# Minibinder replacements against a phasin domain-containing protein

The target is a phasin domain-containing protein from Gammaproteobacteria incertae sedis.

Target sequence: MKDPKANLELFKEFGINGYESMRSLAEINLRTWEQLLEKQMNAFGLLVDTGIEQLSVSSKTSDPKELLSSQIALSKTFGESLAGSSRDAVNLATQASNEYRSWLESGISTFNSKVKAAADEVMKS

Starting binder: SSPPEAQESVNIGMALLTRLFLAKAAGDDEKLEETLRMFREHVKNMKASPKVIEQNISIMDRILA

Predicted structure:
């Protein structure tokens, strides 16, 4: 071990680069995750609102034809909104997965380079 | 919070709001009050973004209205 200070500086650079890589991944993940949760809550809110509207219709009429027609209309509107929200969520998850894969490949490459540099420094002593 | 904790927190919120809606629809005041107490405690400790927490509270308000 020729220079403990040089080895410490390599480990500090390794730690800083690792931290920045993890922070970048965390920021991407948190942003995408928050959007997915917001869309889940939007879809759930539509479900609840549909249920509230159905209760209102049921309390105002006993006509089975009107009740059936209203339920069909509400189910169609909810289904279309849910399908849109589901497509958006899949798109966000796909984007996040691609960014994670790219980050991982870059991080592995950087880690291997830093390990080789540290090993070379130790072997010189 | 981590993404799995945030998802679990949202799942619990949705489950409590579903129970709250059903209790309201059934006119079951005892179940409504108990579920509302559980929901308010959950929201107080909810591991989610402020926007998601606001969405949960908004849905509760619409159920109770």
């Amino acid at each position: 071990m020729k220079d403990p200070k040089a080895n410490l500086e390599l480990f500090k650079e390794f730690g800083i680069n690792g931290y920045e890589s993890m922070r970048s991944l965390a920021e991407i993940n948190l942003r995408t995750w928050e959007q997915l949760l917001e869309k889940q809550m939007n879809a759930f809110g539509l479900l609840v609102d549909t249920g509230i509207e159905q209760l209102s219709v049921s309390s105002k009429t006993s006509d089975p034809k009107e009740l059936l027609s209203s339920q069909i209309a509400l189910s169609k509107t909810f289904g279309e909104s849910l399908a849109g929200s589901s497509r958006d969520a899949v798109n966000l998850a796909t984007q996040a997965s691609n960014e994670y894969r790219s980050w991982l490949e870059s991080g592995i490459s950087t880690f291997n380079s830093k390990v080789k540099a540290a090993a070379d420094e130790v072997m010189k002593s | 919070s981590s993404p799995p904790e945030a998802q679990e927190s949202v799942n619990i919120g949705m489950a409590l709001l579903t129970r709250l809606f059903l209790a309201k629809a059934a006119g079951d005041d005892e179940k409504l009050e108990e579920t509302l107490r559980m929901f308010r405690e959950h929201v107080k400790n909810m591991k989610a973004s402020p926007k998601v927490i606001e969405q949960n509270i908004s849905i509760m308000d619409r159920i109770l209205a």

Nothing here is measured: every structure and every effect on binding is a model's prediction.

## M14K+K51R

If M14K+K51R is made, the binder is predicted to bind the target far better than the starting design does. On binder helix 1, K14 lies against target M41 and F44, as the methionine did. On helix 3, R51 keeps the lysine's positive charge and its packing against target E38. Binder V10 loses contact with target M41. These small shifts do not explain the gain, and neither replacement can be credited alone. This candidate becomes the running best.

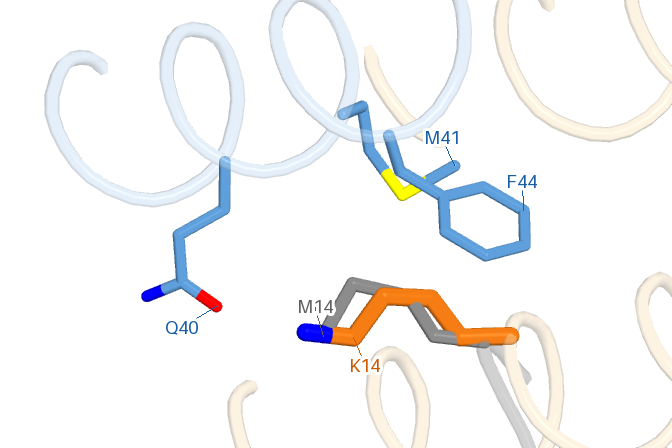
M14K beside target Q40, M41 and F44, with the old side chain gray, the new one orange and target residues blue. These views use one predicted model apiece and draw its polar contacts as dashes; the text counts only contacts that most of the models share.

## V52E

The V52E variant's predicted affinity sinks far below the running best. The valine, on helix 3, rests against target L37 and E38, whereas the glutamate candidate yields no reliable complex. A negative charge beside a leucine and another glutamate plausibly costs both nonpolar packing and charge repulsion. V52 stays.

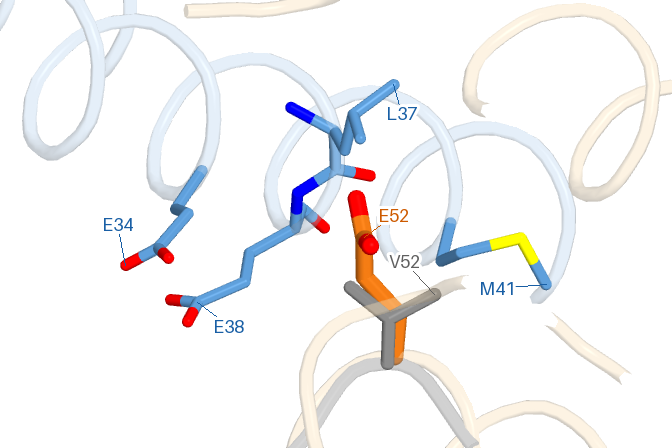
V52E laid onto the earlier design's pose, with target E34, L37, E38 and M41.

## F21I

If this binder is edited by F21I, it is expected to bind the target about as strongly. The phenylalanine on helix 1 covers target G51, I52 and L55, while isoleucine only grazes target V48, I52 and L55. The ring therefore seems dispensable at this stage, at least when a hydrophobic side chain takes its place. The running best keeps F21.

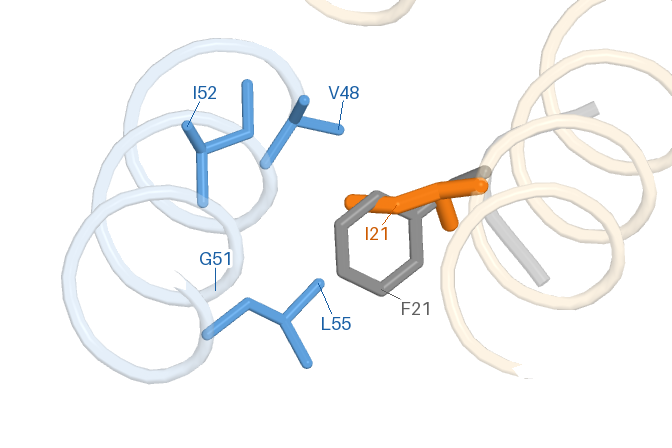
F21I with target V48, G51, I52 and L55.

## N56Y

The binder bearing N56Y underperforms the running best in the prediction. Both asparagine and tyrosine at this helix 3 position lean on target M41, so the ring finds no new partner. Its bulk may be awkward here, though the contacts do not establish a cause. The replacement is dropped.

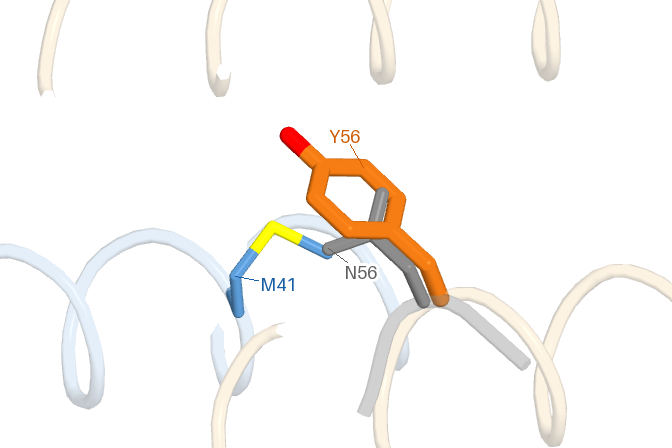
N56Y next to target M41.

## Q7F

The binder with Q7F should, by the model, bind the target less avidly than the running best. The glutamine on helix 1 touches target W33 and hydrogen-bonds to target Q40. Phenylalanine keeps W33 and adds target L36, L37 and A89, but cannot make that bond. Elsewhere, binder V10 regains target M41 and binder F21 reaches target L74. The broader nonpolar contact apparently does not make up for the lost polar pairing, and Q7 stays.

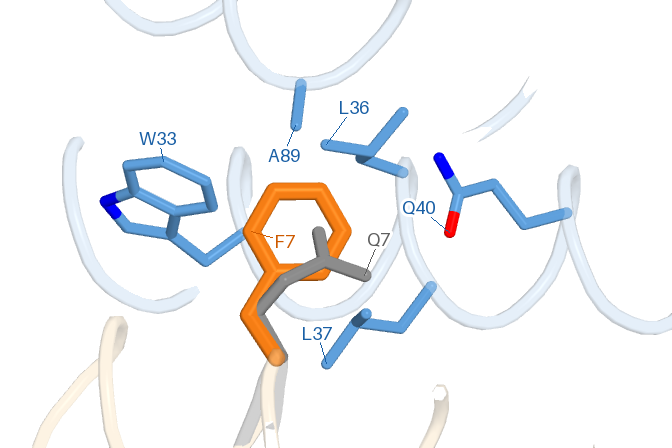
Q7F, with the old binder laid onto the new pose, among target W33, L36, L37, Q40 and A89.

## I59A

Relative to the running best, I59A seems to strongly disfavor predicted complex formation. The isoleucine on helix 3 sits against target F44, G45 and V48; with alanine, the model finds no dependable binding arrangement. Glycine leaves a hollow on a helix surface that a branched side chain can fill, and a lone methyl group is probably too short to do so. I59 is retained.

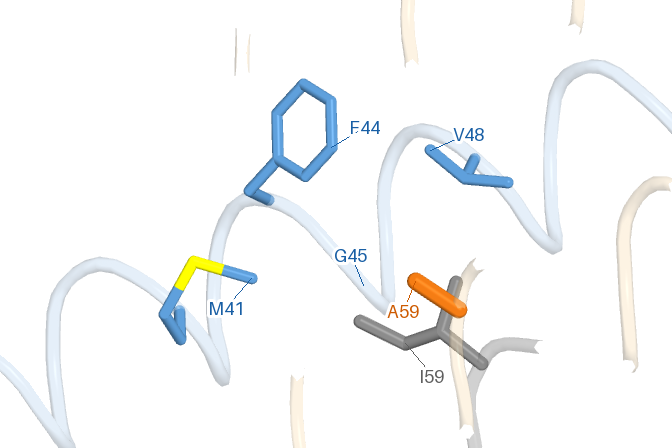
I59A with target M41, F44, G45 and V48.

## R62M

If R62M is made, the binder is predicted to bind the target far worse. The arginine on helix 3 lies against target D49 and forms a salt bridge with it. Methionine offers length without charge, and this candidate cannot be placed on the target with confidence. The charge pair likely helps hold this end of the helix in position. R62 stays.

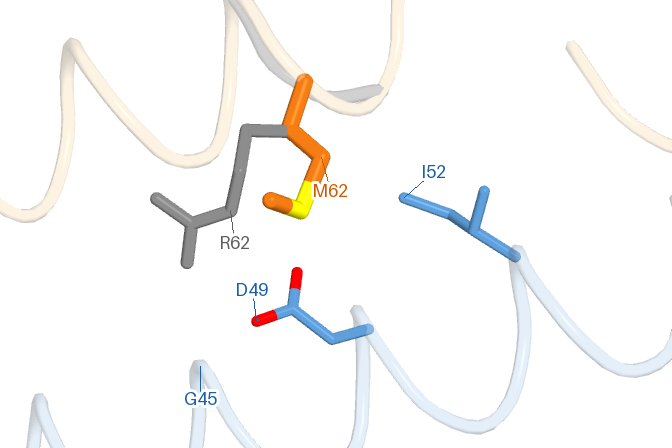
R62M laid onto the earlier design's pose, with target G45, D49 and I52.

## L22F

The L22F variant's computed affinity rises above the running best. The leucine on helix 1 has no consistent target partner, but phenylalanine settles against target F78, A96, S97 and Y100. Earlier in the same helix, binder E8 gains a hydrogen bond to target S86, and binder N11 both touches and hydrogen-bonds to target S85. The ring suits the aromatic patch and may seat the whole helix against this part of the target. L22F joins the running best.

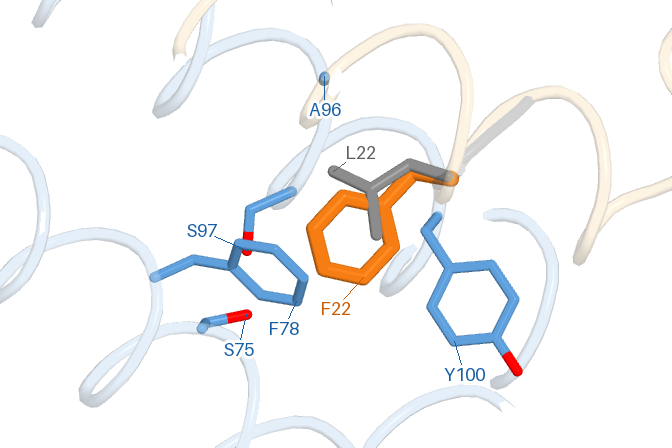
L22F, with the old binder laid onto the new pose, among target S75, F78, A96, S97 and Y100.

## K14M+V52I

If this binder is edited by K14M+V52I, it is expected to bind the target less strongly. In the running best, binder K14 now lies along target F44 and L82 and hydrogen-bonds to the backbone of target S81. Methionine touches target Q40, M41, F44 and L82 but gives up that bond. At binder position 52, isoleucine meets target L37 and E38, just as valine does. The lost bond is a plausible cause, but crowding by the larger isoleucine cannot be excluded. Neither replacement is kept.

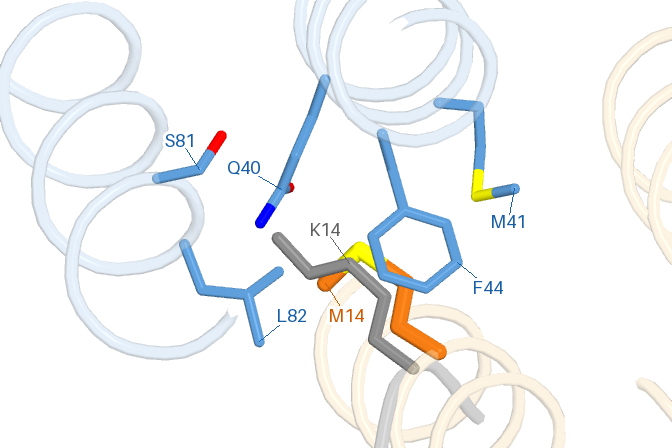
K14M with target Q40, M41, F44, S81 and L82.

## K31F

The binder bearing K31F underperforms the running best in the model. The lysine on helix 2 forms a salt bridge with target E99; phenylalanine instead rests on target S106 and G107. Binder K14 gains a hydrogen bond to target S85, but binder E8 and N11 lose theirs to target S86 and S85, and the backbone of binder P3 loses its bond to target W33. Removing the charge pair may disturb the fit well beyond this position. K31 stays.

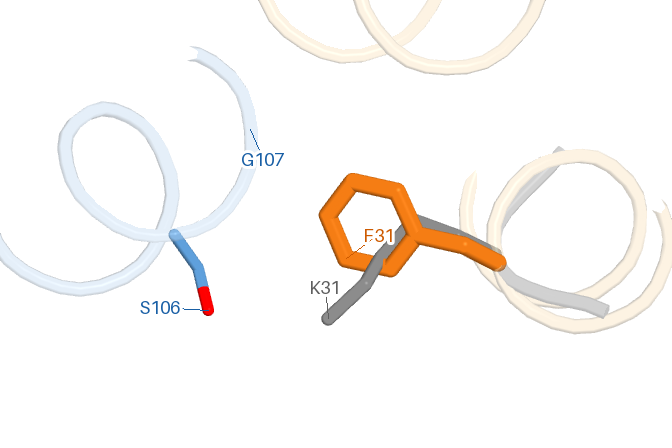
K31F, with the old binder laid onto the new pose, near target S106 and G107.

## L17F

The binder with L17F should, by prediction, bind the target far less avidly than the running best. The leucine on helix 1 nestles against target F44, and the phenylalanine candidate gives no trustworthy complex. Target F44 also meets binder K14 and I59, so there may be too little room for a rigid ring. L17 is retained.

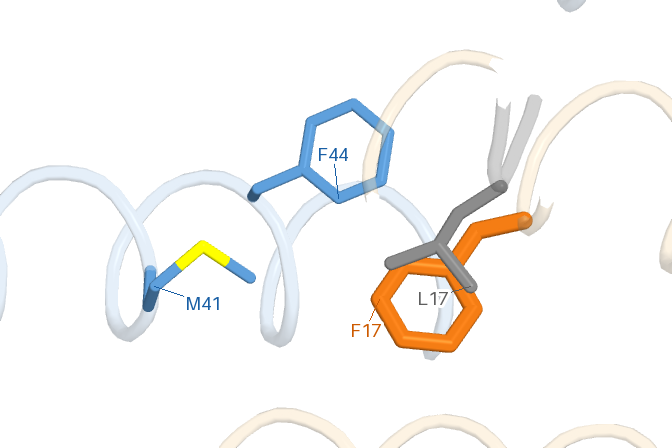
L17F with target M41 and F44.

## K31Y

Relative to the running best, K31Y seems to disfavor complex formation in the model. The salt bridge to target E99 disappears, tyrosine finds no lasting partner, and the binder shifts on the target. Binder F22 picks up target L74, but binder A15 leaves target A89, and the hydrogen bonds from binder E8 and N11 to target S86 and S85 are again lost. Both aromatic replacements thus suggest that the lysine's charge helps hold the binder in register. The running best is unchanged.

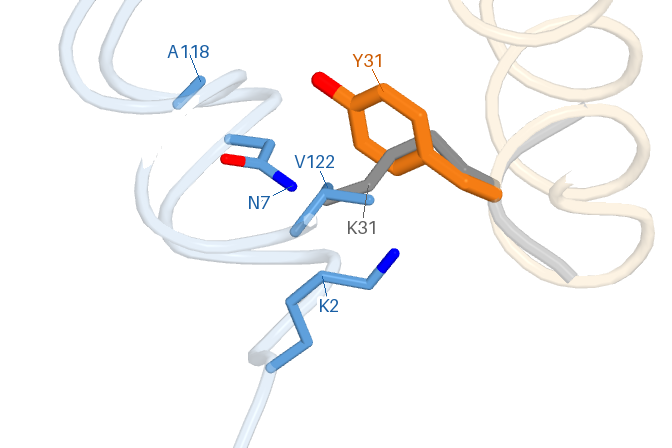
K31Y, with the old binder laid onto the new pose, shown with target K2, N7, A118 and V122.

## N56G

If N56G is made, the binder is predicted to bind the target about equally well. Asparagine rests on target M41, which glycine only brushes. Together with N56Y, this suggests that the side chain contributes little and that the position tolerates shrinking more readily than a bulky ring. The running best keeps N56.

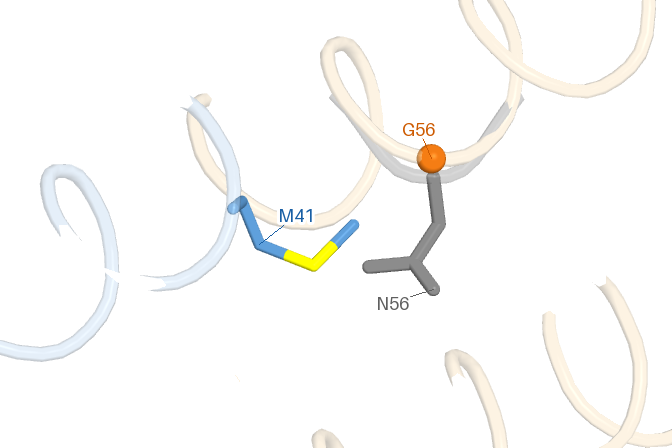
N56G next to target M41.

## E8D+I59V

The E8D+I59V variant's predicted affinity sinks far below the running best. Each replacement shortens a side chain by one carbon. On helix 1, aspartate loses the glutamate's hydrogen bond to target S86 and has no regular target contact. On helix 3, valine keeps target V48 but no longer reaches target F44 or G45. Binder N11 also parts from target S85, and binder A15 from target A89. The result agrees with I59A in suggesting that reach matters at position 59, but the loss cannot be divided between the replacements. Both are dropped.

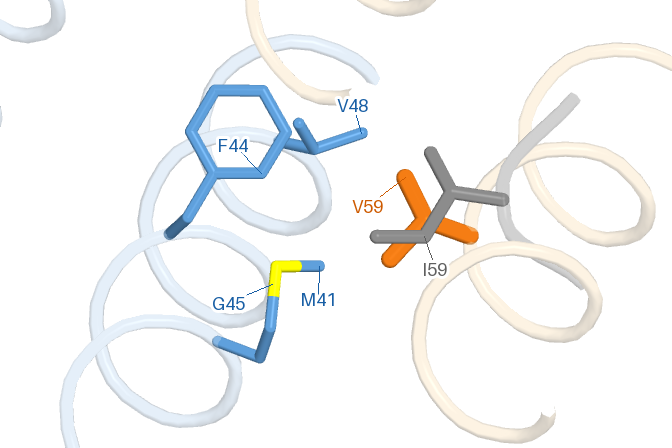
I59V with target M41, F44, G45 and V48.

## A25Y

If this binder is edited by A25Y, it is expected to bind the target about as strongly. The alanine on helix 1 touches target Y100; tyrosine keeps that contact and extends to target I52 and L55. However, binder A15 loses target L92, binder A26 loses target W103, and binder D28 comes close to the like-charged target E99. Gains and costs appear to cancel, and A25 stays.

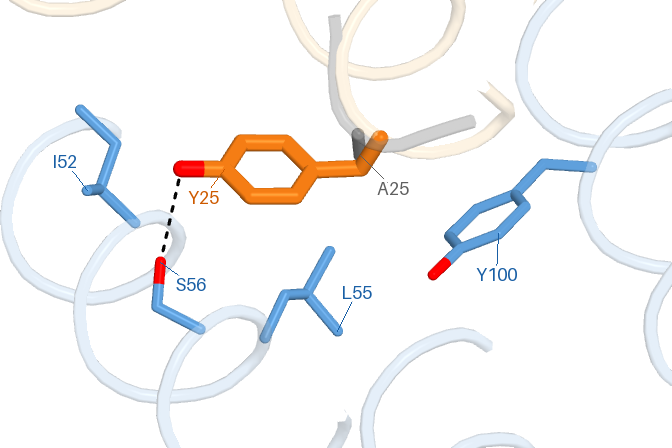
A25Y with target I52, L55, S56 and Y100.

## T18V

The binder bearing T18V outperforms the running best in the prediction. The threonine on helix 1 sits against target F78 and A93. Valine keeps both and adds target F44, while binder R62 gains packing against target D49. The two side chains have nearly the same shape, so exchanging a hydroxyl for a methyl probably suits these nonpolar surroundings without crowding them. T18V is carried forward.

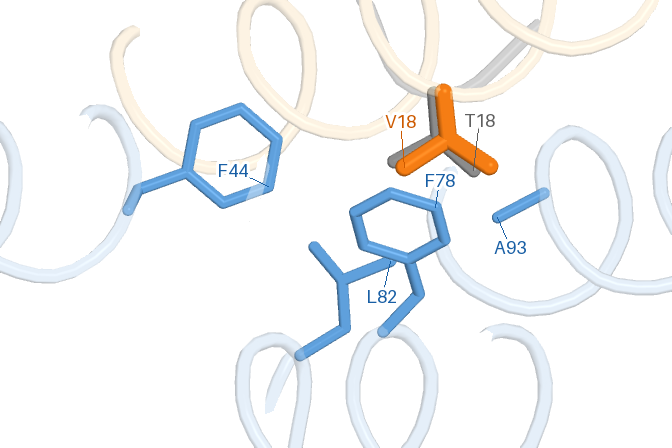
T18V with target F44, F78, L82 and A93.

## The resulting binder

The best design overall carries M14K+T18V+L22F+K51R. It has a confidently modelled interface and is predicted to bind far better than the starting binder.

Final binder: SSPPEAQESVNIGKALLVRLFFAKAAGDDEKLEETLRMFREHVKNMKASPRVIEQNISIMDRILA

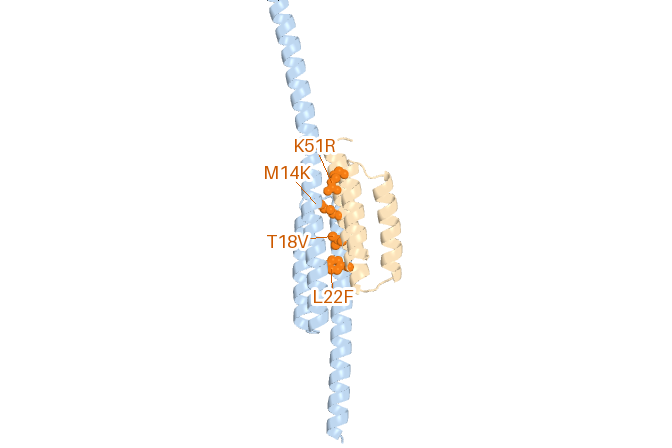
The whole final complex, with the target pale blue, the binder pale orange and side chains that differ from the start as orange spheres.

## What the target wants from a binder

The predictions favor a closely fitted hydrophobic center. On binder helix 1, that means leucine at 17 against target F44, valine at 18 among target F44, F78 and A93, and an aromatic ring at 22 against target F78 and Y100. On helix 3, they favor valine at 52 beside target L37 and the full length of isoleucine at 59 over target F44, G45 and V48.

Around that center, they favor matched polar partners: binder R62 with target D49, binder K31 with target E99, and binder Q7 with target Q40. Binder K14, which hydrogen-bonds to target Q40 and the S81 backbone in the final model, also belongs to the favored design, as do binder R51 against target E38 and binder E8 beside target S86, although none is changed in isolation.

The predictions disfavor an acid at binder position 52, a shortened side chain at 59, loss of the positive charge at 31 or 62, and aromatic rings at 7, 17 or 56. Isoleucine at 21, tyrosine at 25 and glycine at 56 are tolerated without predicted benefit. Added nonpolar contact appears to help most where it leaves the surrounding hydrogen bonds and salt bridges intact.